# Shaping a minibinder against transcription elongation factor GreAB

The binder covers a patch of strands, loops and one short helix on transcription elongation factor GreAB from Ignavibacteriota, where aromatic and aliphatic side chains lie among a few charged ones. The binder itself is a helical protein of 87 residues.

Target sequence: MTDKTIYITEEDRIKLKKLVTYSGGYRFFDKKTLGELKIEIERAKVIKNKESIDGIITMNSKVRLKDLDSGLEFTYTLVYPDKANISENRISILAPIGTAILGYKTGEIIEWIVPAGKRRLEVIEVMHPELSEQDNN

Starting binder: SKLIDELIKLQNEFREAIRKKDYEKMEELKEKIVEAFVKAIKNAPKKIAKKLLKLMYDFISASNAPDLTEKAPDEVIKKLEEIKALQ

All structures and effects on binding described here are computed, not measured. Each design makes replacements in the parent, the best binder so far, and is compared with it.

## Helix 3 and its neighbours

Problem: Would Ser61→Asn be expected to raise or lower binding relative to the parent?

Solution: It is predicted to lower it sharply. Ser61, in helix 3, rests against target Ile91. The variant has no reliable modelled placement, so contacts cannot explain the loss.

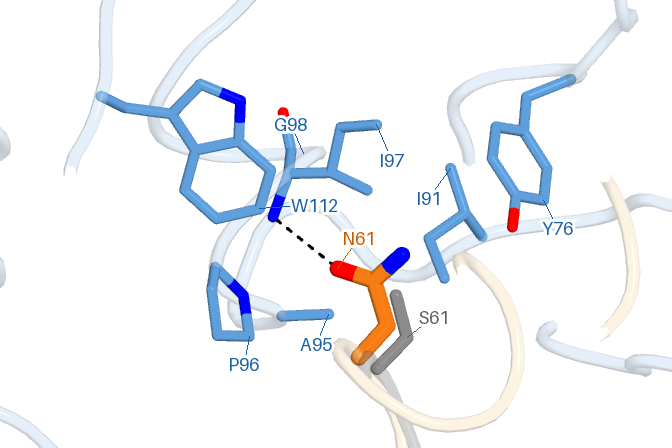
Ser61→Asn near target Ile91 and Ile97, with the old side chain gray, the new one orange and target residues blue. In every panel, a dashed line is a polar contact in that particular model; a bond that most other predictions lack is treated as absent in the text.

Problem: Would the Ala72→Met variant outcompete the parent for the target?

Solution: No, it is predicted to lose. Neither side chain at this helix 4 position touches the target consistently, leaving the cause unclear.

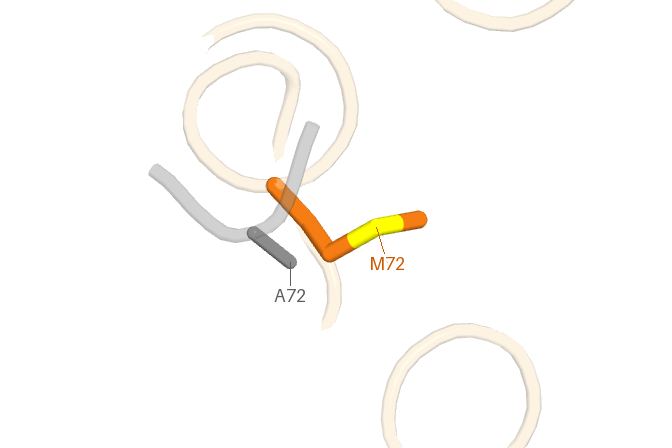
Ala72→Met, with no target residue close enough to draw.

Problem: Is a design with Leu3→Glu, Ala72→Leu and Glu81→Lys predicted to bind worse?

Solution: Yes, much worse, by prediction. These positions in helices 1 and 4 have no lasting target contacts in the parent, and the variant cannot be placed with confidence. Charging a hydrophobic position might disturb the fold, but no replacement is tested separately.

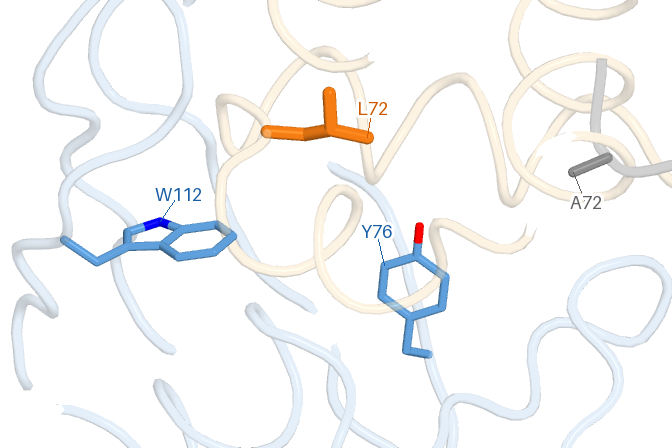
Ala72→Leu, laid onto the parent's pose, with target Tyr76 and Trp112.

Problem: Would Leu53→Phe, Met56→Asp, Asp58→Tyr and Pro66→Gln be predicted to raise or lower binding?

Solution: A steep fall is expected. In the parent, Leu53 lies against target Asp67, Leu72 and Phe74, while Asp58 hydrogen-bonds to target Tyr76. Met56 grazes target Arg119, and Pro66 makes no regular contact. Bulkier rings may crowd helix 3's binding face, though no dependable pose emerges to check this.

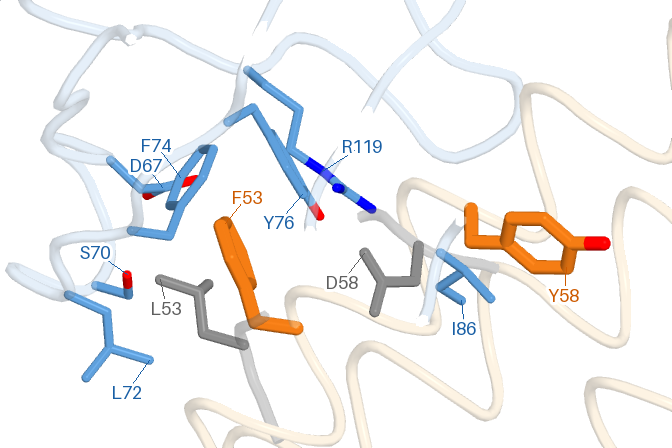
Leu53→Phe and Asp58→Tyr near target Leu72, Phe74 and Tyr76.

Problem: Would a design with Ser61→Asn, Ala62→Phe and Glu75→Tyr outcompete the parent?

Solution: Plausibly not; they look evenly matched in the prediction. Asn61 keeps serine's contact with target Ile91 and adds a hydrogen bond to the target's Ile97 backbone. Both new rings meet target Ile86, which Ala62 only brushes and Glu75 misses. Extra contacts need not bring a net gain, and the starting design stays the parent.

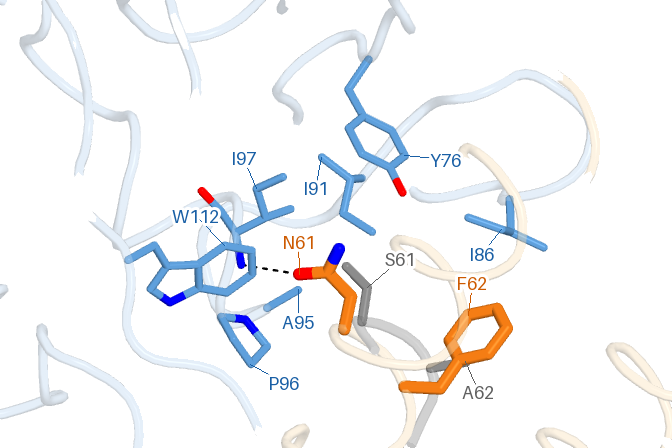
Ser61→Asn and Ala62→Phe near target Ile86, Ile91 and Ile97.

Problem: Is a design with Gln11→Leu, Ala62→Phe, Ala72→Met and Glu75→Tyr expected to bind worse?

Solution: No, it is predicted to bind better, and it becomes the parent. The binder shifts, and Phe62 spreads across target Asn85, Ile86, Arg90 and Ile91. Met72 and Tyr75 now reach target Ile86 too, while Leu11 stays off the interface. A hydrophobic cluster around that isoleucine may help, but the credit belongs to the set.

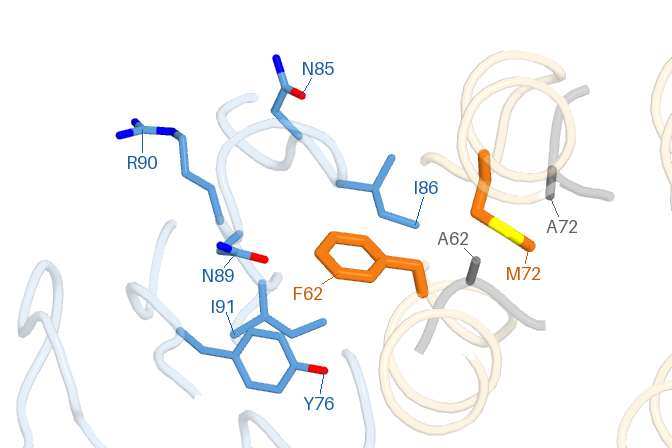
Ala62→Phe and Ala72→Met near target Asn85, Ile86, Arg90 and Ile91.

Problem: Would Phe62→Asp, Asn64→Tyr and Tyr75→Val be expected to raise or lower binding?

Solution: Neither; predicted binding is about unchanged, and the parent stays. Asp62 retains only target Ile86, Val75 loses contact, and Tyr64 meets target Pro96 as the asparagine does. The pose shifts, bringing helix 2 against target Pro115 and Ala116, which may offset the lost aromatic packing.

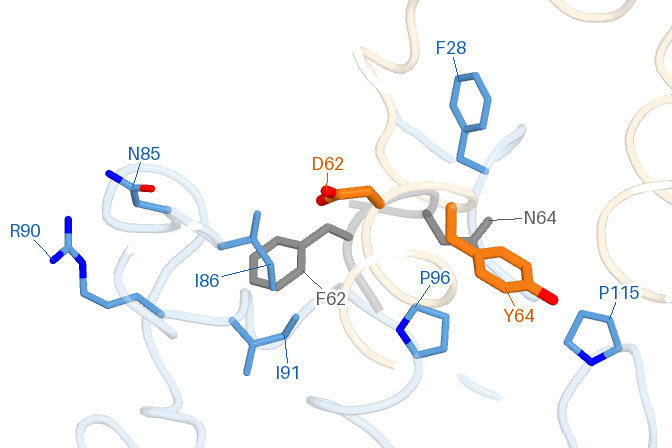
Phe62→Asp and Asn64→Tyr near target Ile86, Ile91 and Pro96.

## Helix 2 and the region around target Arg119

Problem: Would a design with Val38→Ser, Asp58→Thr and Tyr75→Met outcompete the parent?

Solution: No, it is expected to lose badly. Ser38 gains a hydrogen bond to target Arg119, Thr58 still bonds to target Tyr76, and Met75 keeps target Ile86 but not Ser87. However, the binder moves and its Tyr57 loses a hydrogen bond to target Asp67, which may contribute.

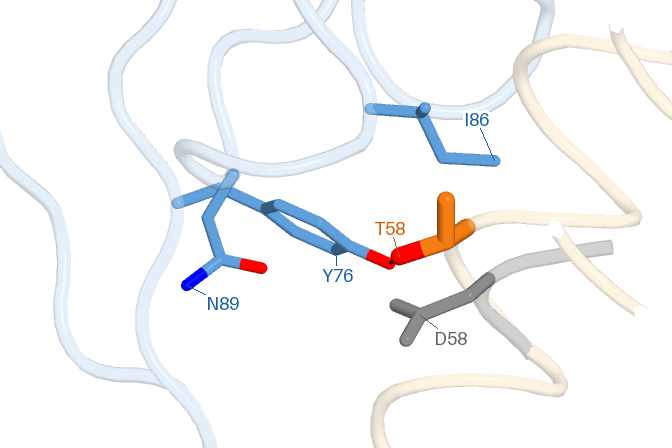
Asp58→Thr near target Tyr76, Ile86 and Asn89.

Problem: Is the Val38→Glu variant predicted to bind worse?

Solution: No, better in the model, and Glu38 is carried forward. Valine only skims target Ala116, whereas glutamate lies against it and forms a salt bridge with target Arg119. Its greater reach and negative charge probably suit that arginine.

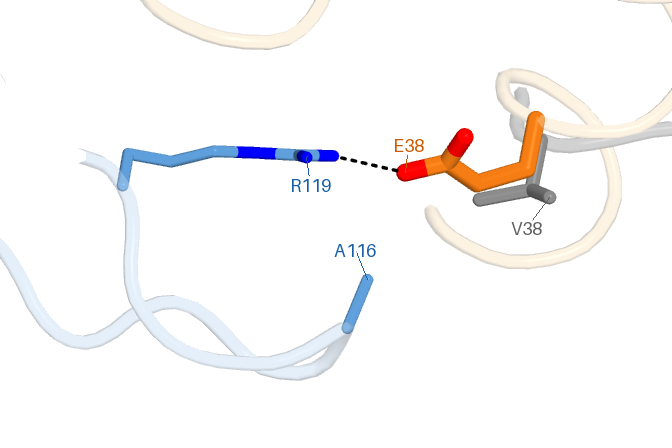
Val38→Glu beside target Ala116 and Arg119.

Problem: Would Glu38→Arg, Lys54→Leu, Met56→Phe and Pro66→Gly be expected to raise or lower binding?

Solution: They are predicted to lower it. Arg38 removes the salt bridge and puts a positive charge near target Arg119. Leu54 cannot make lysine's hydrogen bond to target Asn89, Phe56 finds no steady partner, and Gly66 gives up proline's contact with target Leu94. The lost polar pairings are plausible causes.

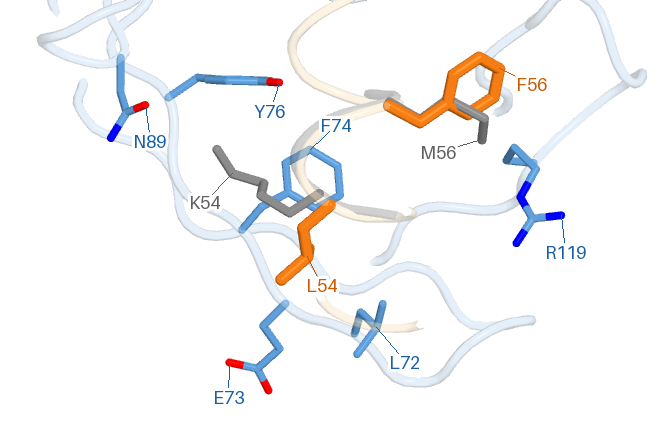
Lys54→Leu and Met56→Phe near target Leu72, Phe74, Asn89 and Arg119.

## The end of helix 3 and the following loop

Problem: Would a design with Glu24→Lys, Ser61→Asn and Glu81→Lys outcompete the parent?

Solution: Yes, it is predicted to, and all three replacements are kept. Position 61 trades serine's hydrogen bond with target Tyr76 for one to the target's Ile97 backbone, nestling among Ile91, Ala95 and Ile97. Neither lysine makes steady contact, though binder Glu27 gains a salt bridge with target Arg27.

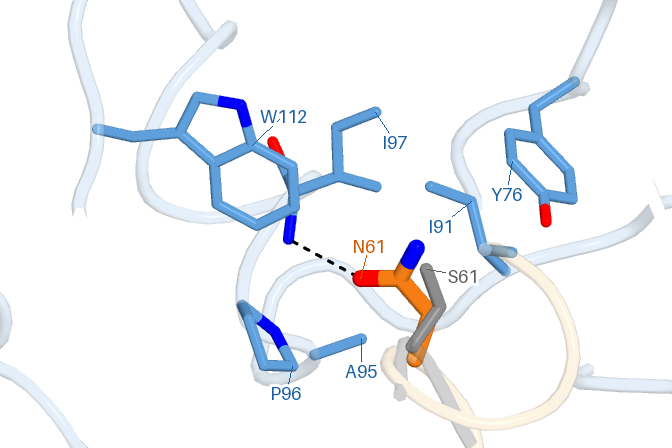
Ser61→Asn near target Tyr76, Ile91, Ala95 and Ile97.

Problem: Is the Asn61→Ser variant expected to bind worse?

Solution: Yes, worse, as modelled. Serine returns to target Tyr76 and gives up the backbone bond at Ile97. With both lysines retained, this isolates a benefit from Asn61, probably through its longer amide side chain. The same asparagine is predicted to hurt the starting design, so its value seems to depend on its surroundings.

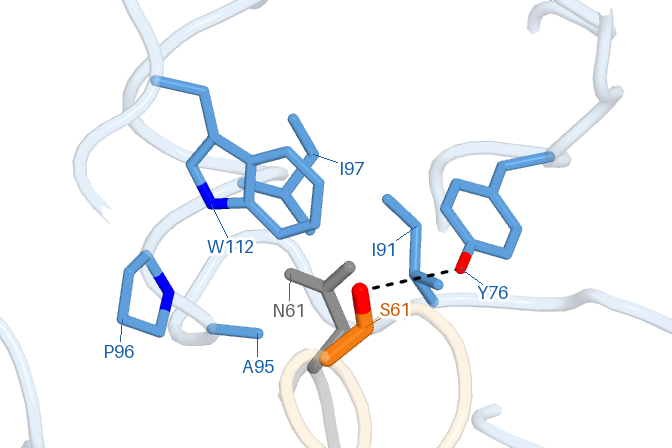
Asn61→Ser near target Tyr76, Ile91 and Ile97.

Problem: Would Glu35→Lys, Glu38→Val, Asn64→Ser and Tyr75→Phe be predicted to raise or lower binding?

Solution: They are expected to lower it greatly. Val38 cannot pair with target Arg119. Ser64 loses the hydrogen bonds that this parent's Asn64 makes to the backbone of target Arg27 and Leu94, and binder Glu27's salt bridge also disappears. Lys35 touches target Ala116 and Phe75 preserves tyrosine's contacts, so the polar losses are the likelier explanation.

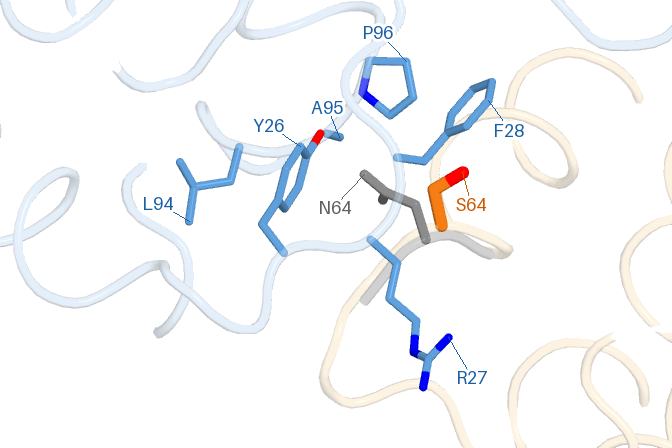
Asn64→Ser near target Tyr26, Arg27, Leu94 and Pro96.

Problem: Would a design with Glu27→Trp, Ile60→Arg and Asn64→Leu outcompete the parent?

Solution: No, it falls far behind in the prediction. Trp27 abandons the salt bridge with target Arg27, and Arg60 exchanges target Pro96 for Trp112, bringing charge to a hydrophobic patch. Leu64 lacks asparagine's hydrogen-bonding amide, and the binder's loop loses contact with target Gly25 and Tyr26. Any of these could contribute.

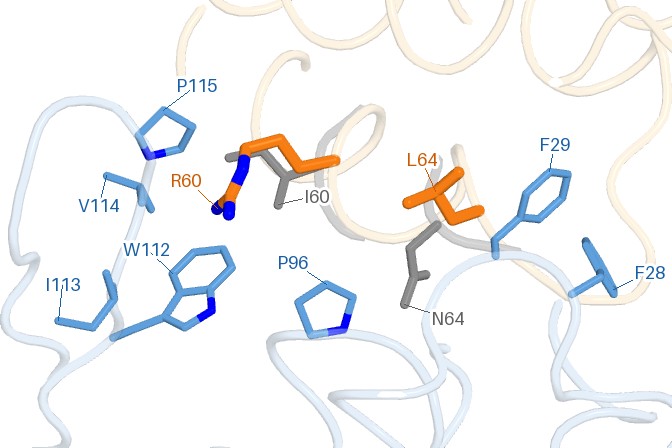
Asn64→Leu and Ile60→Arg near target Phe28, Pro96, Trp112 and Val114.

Problem: Is a design with Lys50→Arg, Tyr57→Val and Phe62→Trp predicted to bind worse?

Solution: Yes, modelled binding is far worse. Val57 still touches target Phe74, Tyr76 and Trp112, but has no hydroxyl to bond with target Asp67. Trp62 swaps target Ala84 for Arg90, and position 50 remains peripheral. Binder Glu27 and Asn64 also lose bonds to target Arg27, suggesting a disturbance beyond the replaced sites.

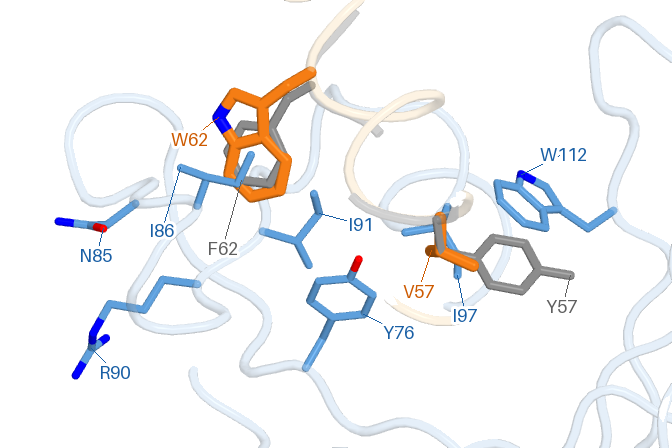
Tyr57→Val and Phe62→Trp near target Tyr76, Ile86, Ile91 and Trp112.

Problem: Would Phe62→Met be expected to raise or lower binding?

Solution: A large drop is predicted. Phenylalanine covers target Ala84, Asn85, Ile86 and Ile91, while methionine keeps only Ile86. Contacts with target Tyr26 and Arg27 slip too, so the rigid ring may steady this parent's pose. Aspartate here is tolerated in an earlier design with other replacements and a shifted pose, so the need is not universal.

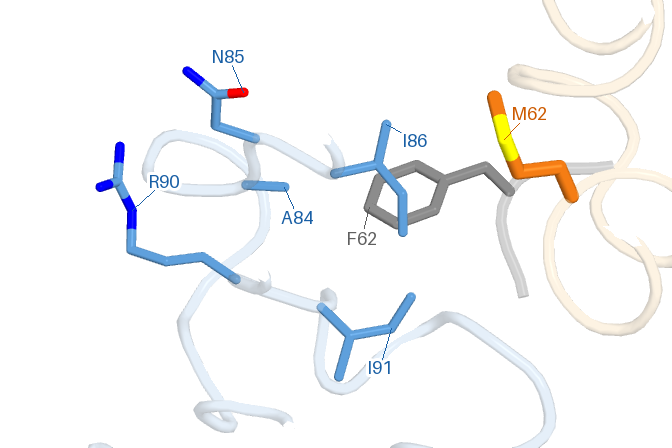
Phe62→Met near target Ala84, Asn85, Ile86 and Ile91.

## What the target wants from a binder

The best design overall is predicted to bind far better than the start, with a confidently modelled interface. It carries Gln11→Leu, Glu24→Lys, Val38→Glu, Ser61→Asn, Ala62→Phe, Ala72→Met, Glu75→Tyr and Glu81→Lys.

Final binder: SKLIDELIKLLNEFREAIRKKDYKKMEELKEKIVEAFEKAIKNAPKKIAKKLLKLMYDFINFSNAPDLTEKMPDYVIKKLKEIKALQ

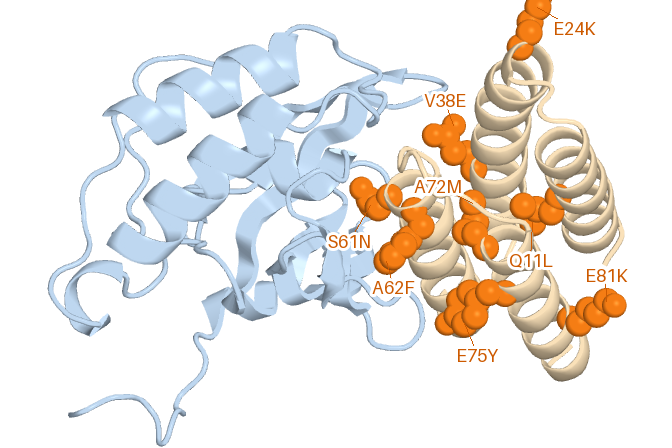
The whole final complex, with the target pale blue, the binder pale orange and side chains that differ from the start as orange spheres.

The predictions favor three binder side chains most directly, each supported by a single replacement: an acidic Glu38 facing target Arg119, the Asn61 amide reaching the target's Ile97 backbone, and the Phe62 ring over target Ile86 and Ile91. The latter two depend on context.

Evidence from grouped replacements is weaker, but favors keeping Tyr57 against target Asp67 and the aromatic patch, Asp58 at target Tyr76, and Lys54 at target Asn89. It also favors hydrophobic Leu53 and Ile60, with Asn64 and Glu27 holding the target's Arg27 loop.

In this pose, the predictions discourage positive charge opposite target Arg119, methionine at binder position 62, and trading hydrogen-bonding side chains at 57 or 64 for aliphatic ones. They favor judging each new contact together with what the rest of the interface loses.